Researcher: The target is bacteriophage lambda head decoration protein D, from Cetobacterium: MKKTEIKTKVLVAGNDITPTTYKMPCTAGEYKSGTIVEWDTSTKKMKPATAAANMFGIIVEDITVGENGMALVYVTGRFDFTECIIPTVHGESKLDYQIKGKEIGIFFAE

The starting binder is a nanobody, numbered sequentially along its chain: DVQLQASGGGSVQAGGSLRLSCVASQNISGFDFVGWYRQVPGSQRERVALIIEDGTIYAGSVEGRFTISRDNAKNSIYLQMNNLKPEDSAVYYCRAFDSGSYWGQGTQVTVSS

Folding the sequences together gives this model.
């Protein structure tokens, strides 16, 4: 019998940086653990990031956010980039997230 | 249009303290967040401390040593910096963010060993 590893999402990728979370207002919708988020100035709420340069943090856990709802967001720590959910942006790569992450205390393993 | 004036920088020996101040030209109590960033020449600007409605966020390298606060009546943002290290040497910028991002003109902090 081949043991297929059922990959549990393991977003936090190290113990050298203690992850810190904050509860943030988010636009209504579904968020998956690992979704990279940015601040939307027009709504004054978090939303899925549209570019690496706008990264604020990373959604902690799967959640459906209602109107005026909140979600926990990692703001510091070391994370597995392969478990993150990012927008498709022409010309962007992991490096762009690593660069922005260094500014805000978010580091990516692998 | 918001003008921010940062002050309080200077030279101190390692282990010393400084208090940075940032005064806004208008009421900032309704802004989404306010905070402090720092930049060493040739490096990217980094987030040091941020006040957002539900709390405060600190860079890991300053947690426990720095305290951000605000006084809405004085339109001011502060950064109390204790137990300063040479690695804290940088130009410190205050920021206020609403529909746009407003930056102060920076104040130099130099920590000698």
């Amino acid at each position: 019998m081949k043991k297929t590893e059922i990959k549990t999402k393991v977003l936090v990728a190290g113990n050298d940086i203690t992850p810190t979370t904050y509860k943030m207002p988010c636009t209504a919708g579904e968020y998956k653990s690992g979704t990279i988020v940015e601040w939307d100035t027009s709504t004054k709420k978090m939303k899925p990031a549209t570019a690496a340069a706008n990264m604020f943090g990373i959604i902690v856990e799967d959640i459906t956010v209602g109107e005026n709802g909140m979600a926990l967001v990692y703001v510091t720590g070391r994370f597995d980039f392969t478990e993150c959910i990012i927008p498709t942006v022409h010309g962007e790569s992991k490096l762009d997230y690593q660069i922005k992450g260094k500014e805000i205390g978010i580091f990516f393993a692998e | 249009d918001v003008q921010l004036q940062a002050s309080g920088g200077g030279s101190v020996q390692a282990g010393g303290s400084l208090r940075l101040s940032c005064v806004a030209s208008q009421n900032i109590s309704g802004f989404d967040f306010v905070g402090w960033y720092r930049q060493v020449p040739g490096s990217q600007r980094e987030r040091v401390a941020l006040i957002i409605e539900d709390g405060t966020i600190y860079a890991g390298s300053v947690e426990g040593r720095f305290t951000i606060s605000r006084d809405n009546a004085k339109n001011s943002i502060y950064l109390q910096m204790n137990n300063l290290k040479p690695e804290d040497s940088a130009v410190y910028y205050c920021r206020a963010f609403d529909s746009g991002s407003y930056w102060g003109q920076g104040t130099q902090v130099t920590v000698s060993s």

Modeller: All the structures and binding effects discussed here are computed predictions, not laboratory measurements.

Researcher: The first round combines Asp54Trp and Gly55Ser in the binder's CDR2 with Ser99Tyr in CDR3. None of the original residues holds a steady contact with the target. What happens?

Modeller: The variant ranks lower than the start, which remains the parent sequence. It has no reliable placement on the target. The added bulk may be hard to accommodate, but no single mutation can be blamed.

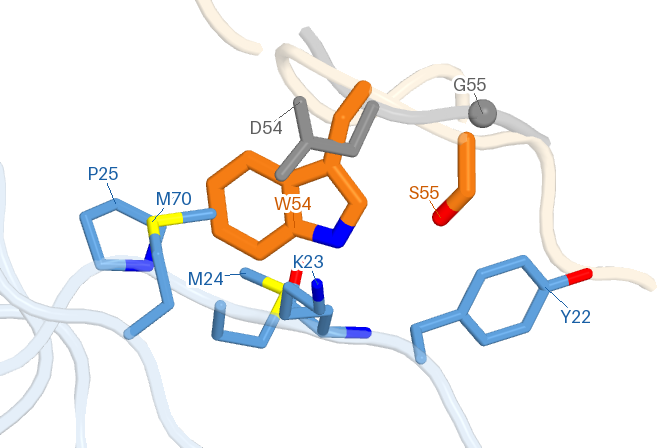
Asp54Trp and Gly55Ser are overlaid on the parent pose near target Lys23, Pro25 and Met70, with old side chains gray, new ones orange and target residues blue. Dashes in these pictures mark polar contacts in a single prediction; the text goes by what most predictions agree on, which may be fewer bonds.

Researcher: Next come Phe33Tyr in CDR1, Thr56Met in CDR2 and Phe97Leu in CDR3. Thr56 makes a backbone hydrogen bond to target Tyr22, while neither phenylalanine has a lasting contact.

Modeller: This combination is inferior by the score, and its binding geometry is uncertain. The phenylalanines might support the binder's own loops, though their effects cannot be separated from that of Thr56Met.

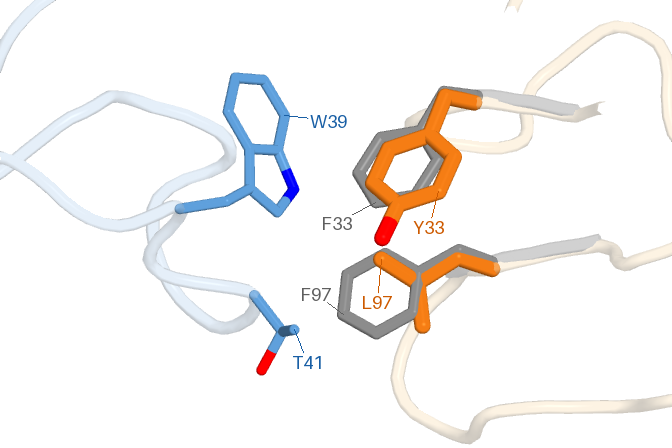
Phe33Tyr and Phe97Leu are overlaid on the parent pose beside target Trp39 and Thr41.

Researcher: What about Asp54Arg alone, reversing a CDR2 charge that has no regular partner on the target?

Modeller: It ranks about level with the parent sequence, which stays. The arginine finds no partner either, and binder Ile52 loses its packing against target Trp39. Charge at this position seems to matter little.

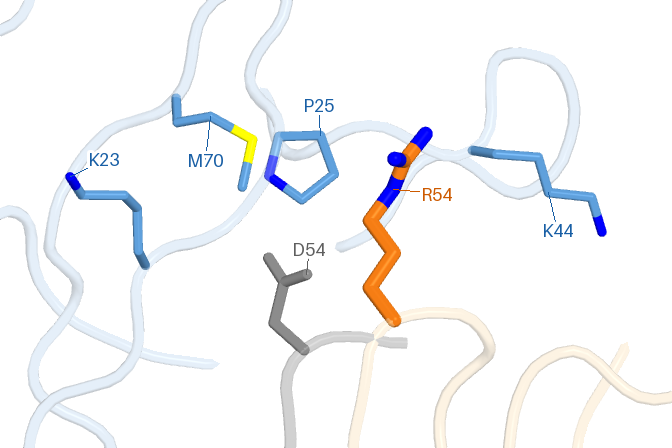
Asp54Arg is shown with target Lys23, Pro25, Lys44 and Met70.

Researcher: And Ser99Val alone? That CDR3 serine makes no consistent contact.

Modeller: The variant is predicted to bind more weakly, with no dependable pose. Valine's branched, nonpolar side chain could change the loop's preferred shape, but the contacts do not explain the loss.

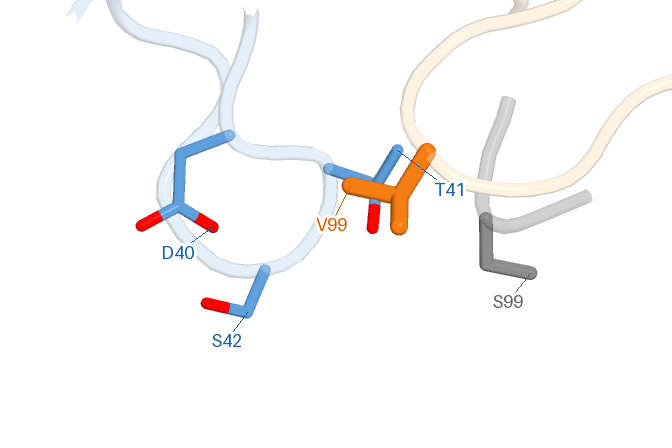
Ser99Val is overlaid on the parent pose near target Asp40, Thr41 and Ser42.

Researcher: Its neighbor in CDR3, Asp98, just grazes target Thr41. How does Asp98Tyr fare?

Modeller: It is probably inferior by the score, and it is not kept. The complex is too uncertain to assign contacts. A large aromatic ring may fit poorly at this edge of the interface.

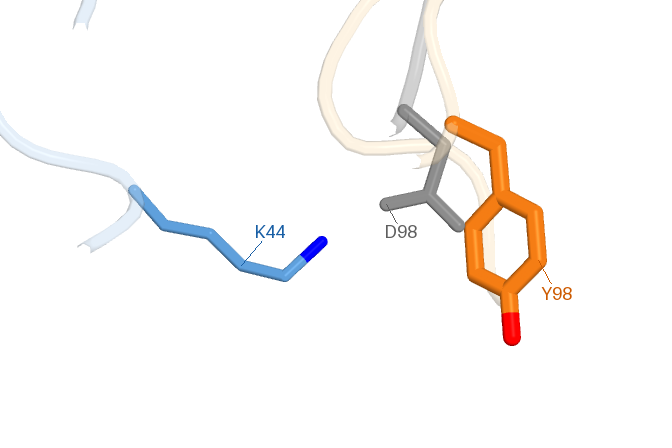
Asp98Tyr is overlaid on the parent pose beside target Lys44.

Researcher: Tyr58Trp enlarges a CDR2 aromatic residue that has no stable contact with the target. What is the result?

Modeller: It ranks lower, and the binder cannot be placed with confidence. The larger indole might crowd its surroundings, although no lost contact of the tyrosine accounts for the result.

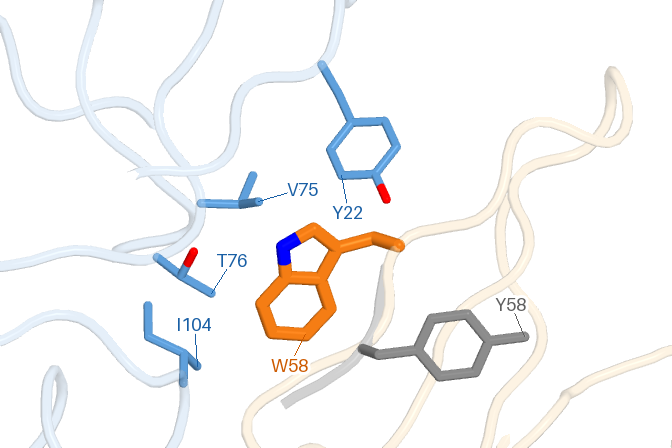
Tyr58Trp is overlaid on the parent pose among target Tyr22, Val75, Thr76 and Ile104.

Researcher: Now Ile52Phe, Thr56Ser and Ile57Thr come together in CDR2. Ile52 rests against target Trp39, Thr56 has its backbone bond to target Tyr22, and Ile57 nestles among target Tyr22, Phe56 and Val75.

Modeller: Predicted binding is weaker, and no clear arrangement emerges. Both isoleucines meet hydrophobic strand residues, so enlarging one or making the other polar could spoil the fit. This round cannot tell those effects apart.

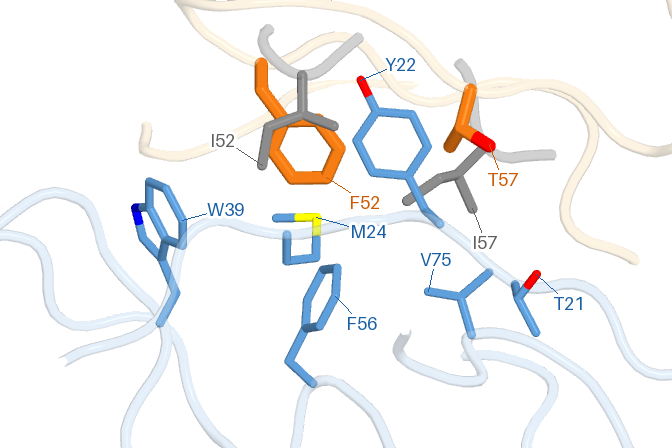
Ile52Phe and Ile57Thr are shown with target Tyr22, Met24, Trp39, Phe56 and Val75.

Researcher: What of Phe33Val, Ile57Met and Ser99Lys, one in each CDR? Of the old residues, only Ile57 engages the target steadily, at that same hydrophobic patch.

Modeller: The set is inferior by the score and gives no trustworthy pose. Methionine is hydrophobic but more flexible than isoleucine, so it may fill the patch less well. Either of the other mutations could also be responsible.

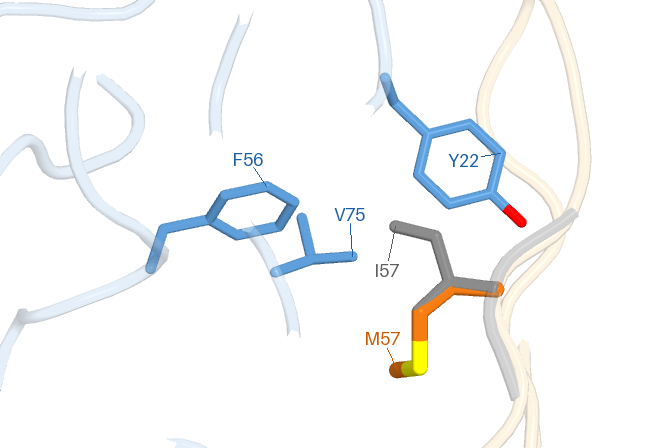
Ile57Met is overlaid on the parent pose against target Tyr22, Phe56 and Val75.

Researcher: Asp98Asn removes the charge from the CDR3 residue that brushes target Thr41. Does that register?

Modeller: Predicted binding is essentially unchanged, so the parent sequence stays. Asparagine brushes the same threonine, while binder Ile52 moves from target Trp39 to target Tyr22. The charge appears dispensable when the size is preserved.

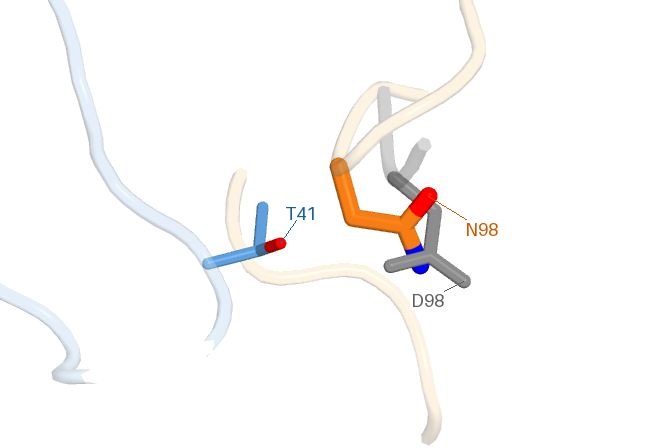
Asp98Asn is shown near target Thr41, with the old binder overlaid on the new pose.

Researcher: Then Ile57Thr on its own, at the CDR2 position lying against target Tyr22, Phe56 and Val75?

Modeller: It ranks lower, with no well-defined complex. Threonine keeps the branching but is smaller and carries a hydroxyl, which likely suits this nonpolar patch poorly. Here the loss can be assigned to position 57 alone.

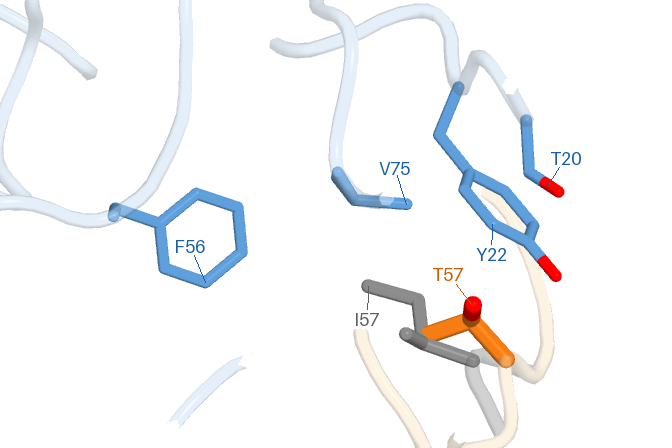
Ile57Thr is overlaid on the parent pose near target Thr20, Tyr22, Phe56 and Val75.

Researcher: Gly55Gln adds a side chain in CDR2 where glycine has no persistent contact. How does it compare?

Modeller: It ranks far higher and becomes the parent sequence. Gln55 only lightly touches target Lys23, Pro25 and Met70, but the framework gains hydrogen bonds: binder Gln44 to the backbone of target Ile99, and the backbone of binder Gly60 to target Thr76. The glutamine may therefore help by settling the whole nanobody into a better orientation.

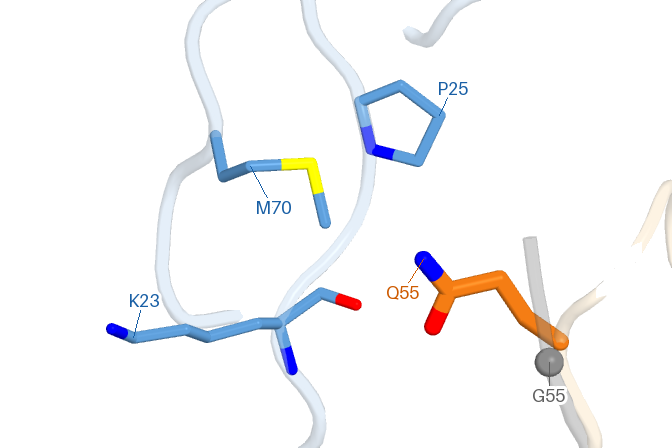
Gly55Gln is shown with target Lys23, Pro25 and Met70, with the old binder overlaid on the new pose.

Researcher: In this new parent sequence, Glu53 of CDR2 lies against target Trp39 and Lys44. What does Glu53Pro do?

Modeller: It is predicted to bind more weakly and is dropped. Proline still meets target Trp39 but not target Lys44, and binder Ile52 also loses its contact with that tryptophan. In this setting, the ring apparently fails to make up for the lost packing.

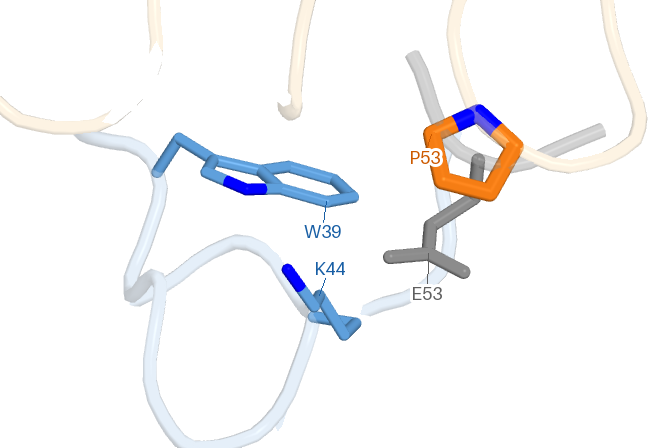
Glu53Pro is shown beside target Trp39 and Lys44.

Researcher: Next are Thr56Pro and Tyr58Phe in CDR2, with Ser99Glu in CDR3. Thr56 now only skims target Tyr22, Tyr58 makes a backbone hydrogen bond to it, and Ser99 has no steady partner.

Modeller: The combination is superior by the score, and all three mutations join Gly55Gln in the parent sequence. Pro56 still skims the tyrosine, Phe58 keeps the backbone bond, and Glu99 finds no partner. Elsewhere, binder Glu53 stops touching target Lys44. The contacts do not explain the gain. Proline may stiffen CDR2 usefully, but no mutation is isolated here.

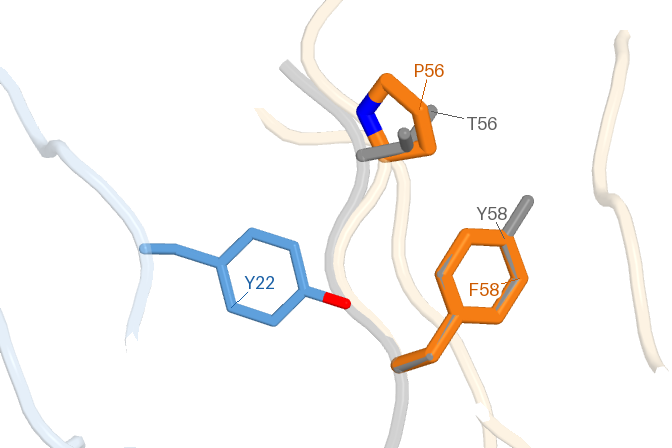
Tyr58Phe and Thr56Pro are shown with target Tyr22.

Researcher: Glu53Pro comes up again on this parent sequence, where the glutamate rests only on target Trp39. What happens?

Modeller: It is predicted to bind far more tightly and is carried forward. Pro53 packs against both Pro25 and Trp39 of the target, nonpolar rings that suit its own. Plausibly there is no longer a contact with target Lys44 to sacrifice, and the altered loop accommodates proline better. The same mutation can have opposite effects in different backgrounds.

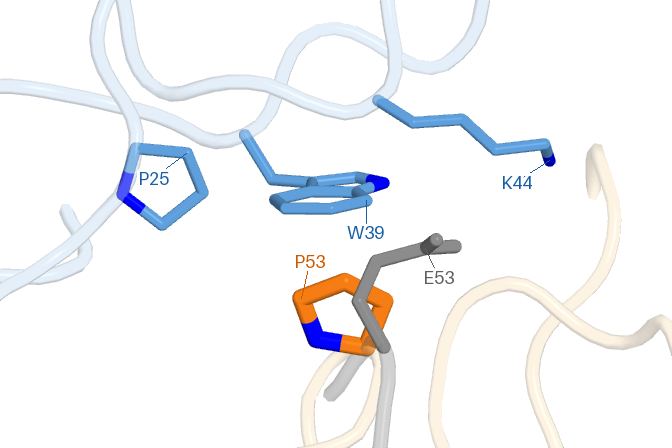
Glu53Pro is shown with target Pro25, Trp39 and Lys44.

Researcher: How about Asp32Arg in CDR1? The aspartate hydrogen-bonds to target Trp39, packs against it and target Thr41, and forms a salt bridge with target Lys44.

Modeller: The variant ranks far lower and has no credible placement. A long, positive side chain replaces a short, negative one beside a lysine, so attraction probably turns into repulsion.

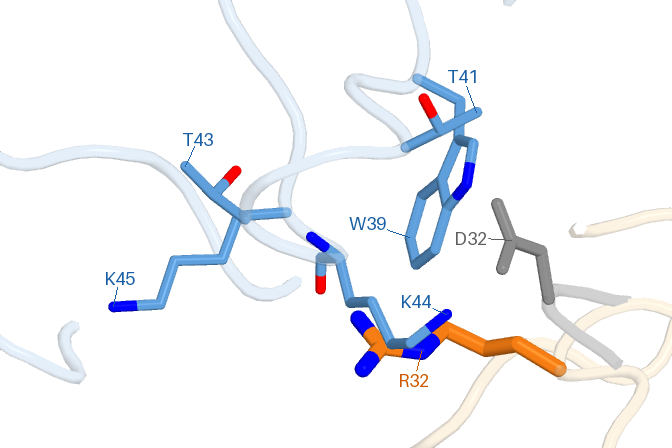
Asp32Arg is overlaid on the parent pose near target Trp39, Thr41, Lys44 and Lys45.

Researcher: And Asp32Lys, replacing that same aspartate with its links to target Trp39, Thr41 and Lys44?

Modeller: Predicted binding is far weaker than for the parent sequence, again without a reliable pose. Neither lysine nor arginine can preserve the salt bridge, which supports a need for the acid. Both are also longer, so size may contribute.

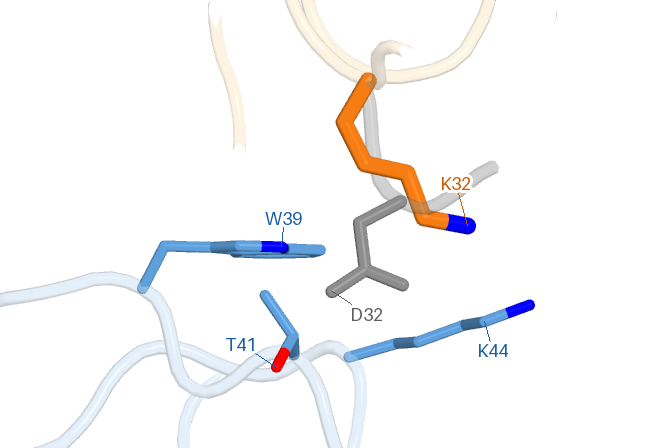
Asp32Lys is shown with target Trp39, Thr41 and Lys44.

Researcher: What about Pro56Lys and Phe58Leu in CDR2, with Asp98Tyr in CDR3? Pro56 lightly touches target Tyr22, Phe58 bonds to it through the backbone, and Asp98 now grazes target Lys44.

Modeller: This set is far inferior by the score and is discarded. Its contacts cannot be assigned with confidence. Losing proline's rigidity, removing the aromatic ring at 58 or adding bulk at 98 could each contribute.

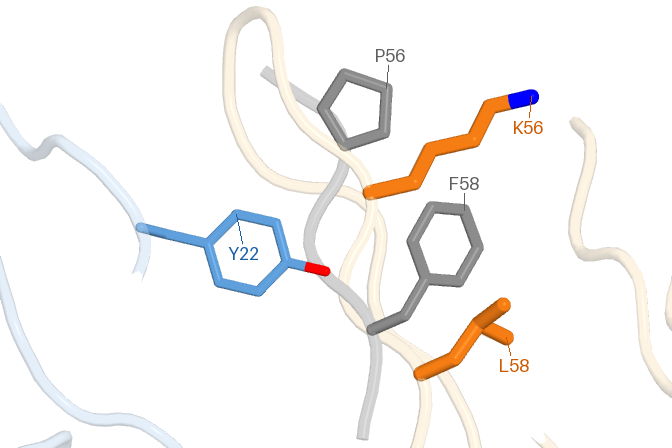
Phe58Leu and Pro56Lys are shown beside target Tyr22.

Researcher: Which design ranks highest overall?

Modeller: The one carrying Glu53Pro, Gly55Gln, Thr56Pro, Tyr58Phe and Ser99Glu. It ranks far higher than the start, and its interface is predicted with confidence.

Its sequence is: DVQLQASGGGSVQAGGSLRLSCVASQNISGFDFVGWYRQVPGSQRERVALIIPDQPIFAGSVEGRFTISRDNAKNSIYLQMNNLKPEDSAVYYCRAFDEGSYWGQGTQVTVSS

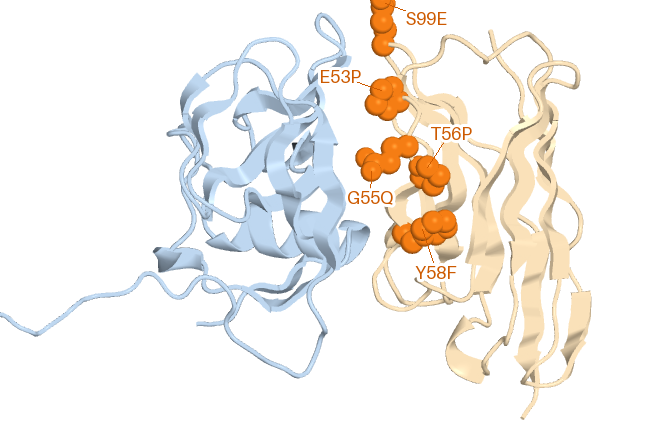
The whole final complex shows the target in pale blue and the binder in pale orange, with side chains that differ from the start as orange spheres.

Researcher: So what does this target want from a binder?

Modeller: The predictions favor compact, nonpolar CDR2 side chains against the target's strands. Binder Ile52 covers target Met24, Trp39 and Phe56, while binder Ile57 meets target Tyr22 and Phe56. Binder Pro53 sits against target Pro25 and Trp39, though it helps only once Pro56, Phe58 and Glu99 have arrived as a group. In CDR1, Phe33 also packs against target Trp39, and a short acid at 32 pairs with target Lys44.

Polar contacts surround this core. Binder Gln55 hydrogen-bonds to the backbone of target Lys23, while binder Glu63 and the backbone of binder Phe58 bond to target Tyr22.

The framework contributes too, although no round tests alternatives there. At the target's helix, binder Tyr37 packs against target Glu103, binder Arg45 forms a salt bridge with it, and binder Gln44 bonds to the backbone of target Ile99. Binder Arg47 bonds to the backbones of target Phe56, Val75 and Ile104, and binder Gly60 to target Thr76.

The predictions argue against a long, positive residue at binder position 32 and a small, polar one at 57. They also disfavor tryptophan at 58, valine at 99 and probably tyrosine at 98, so even positions with little direct contact cannot be changed freely.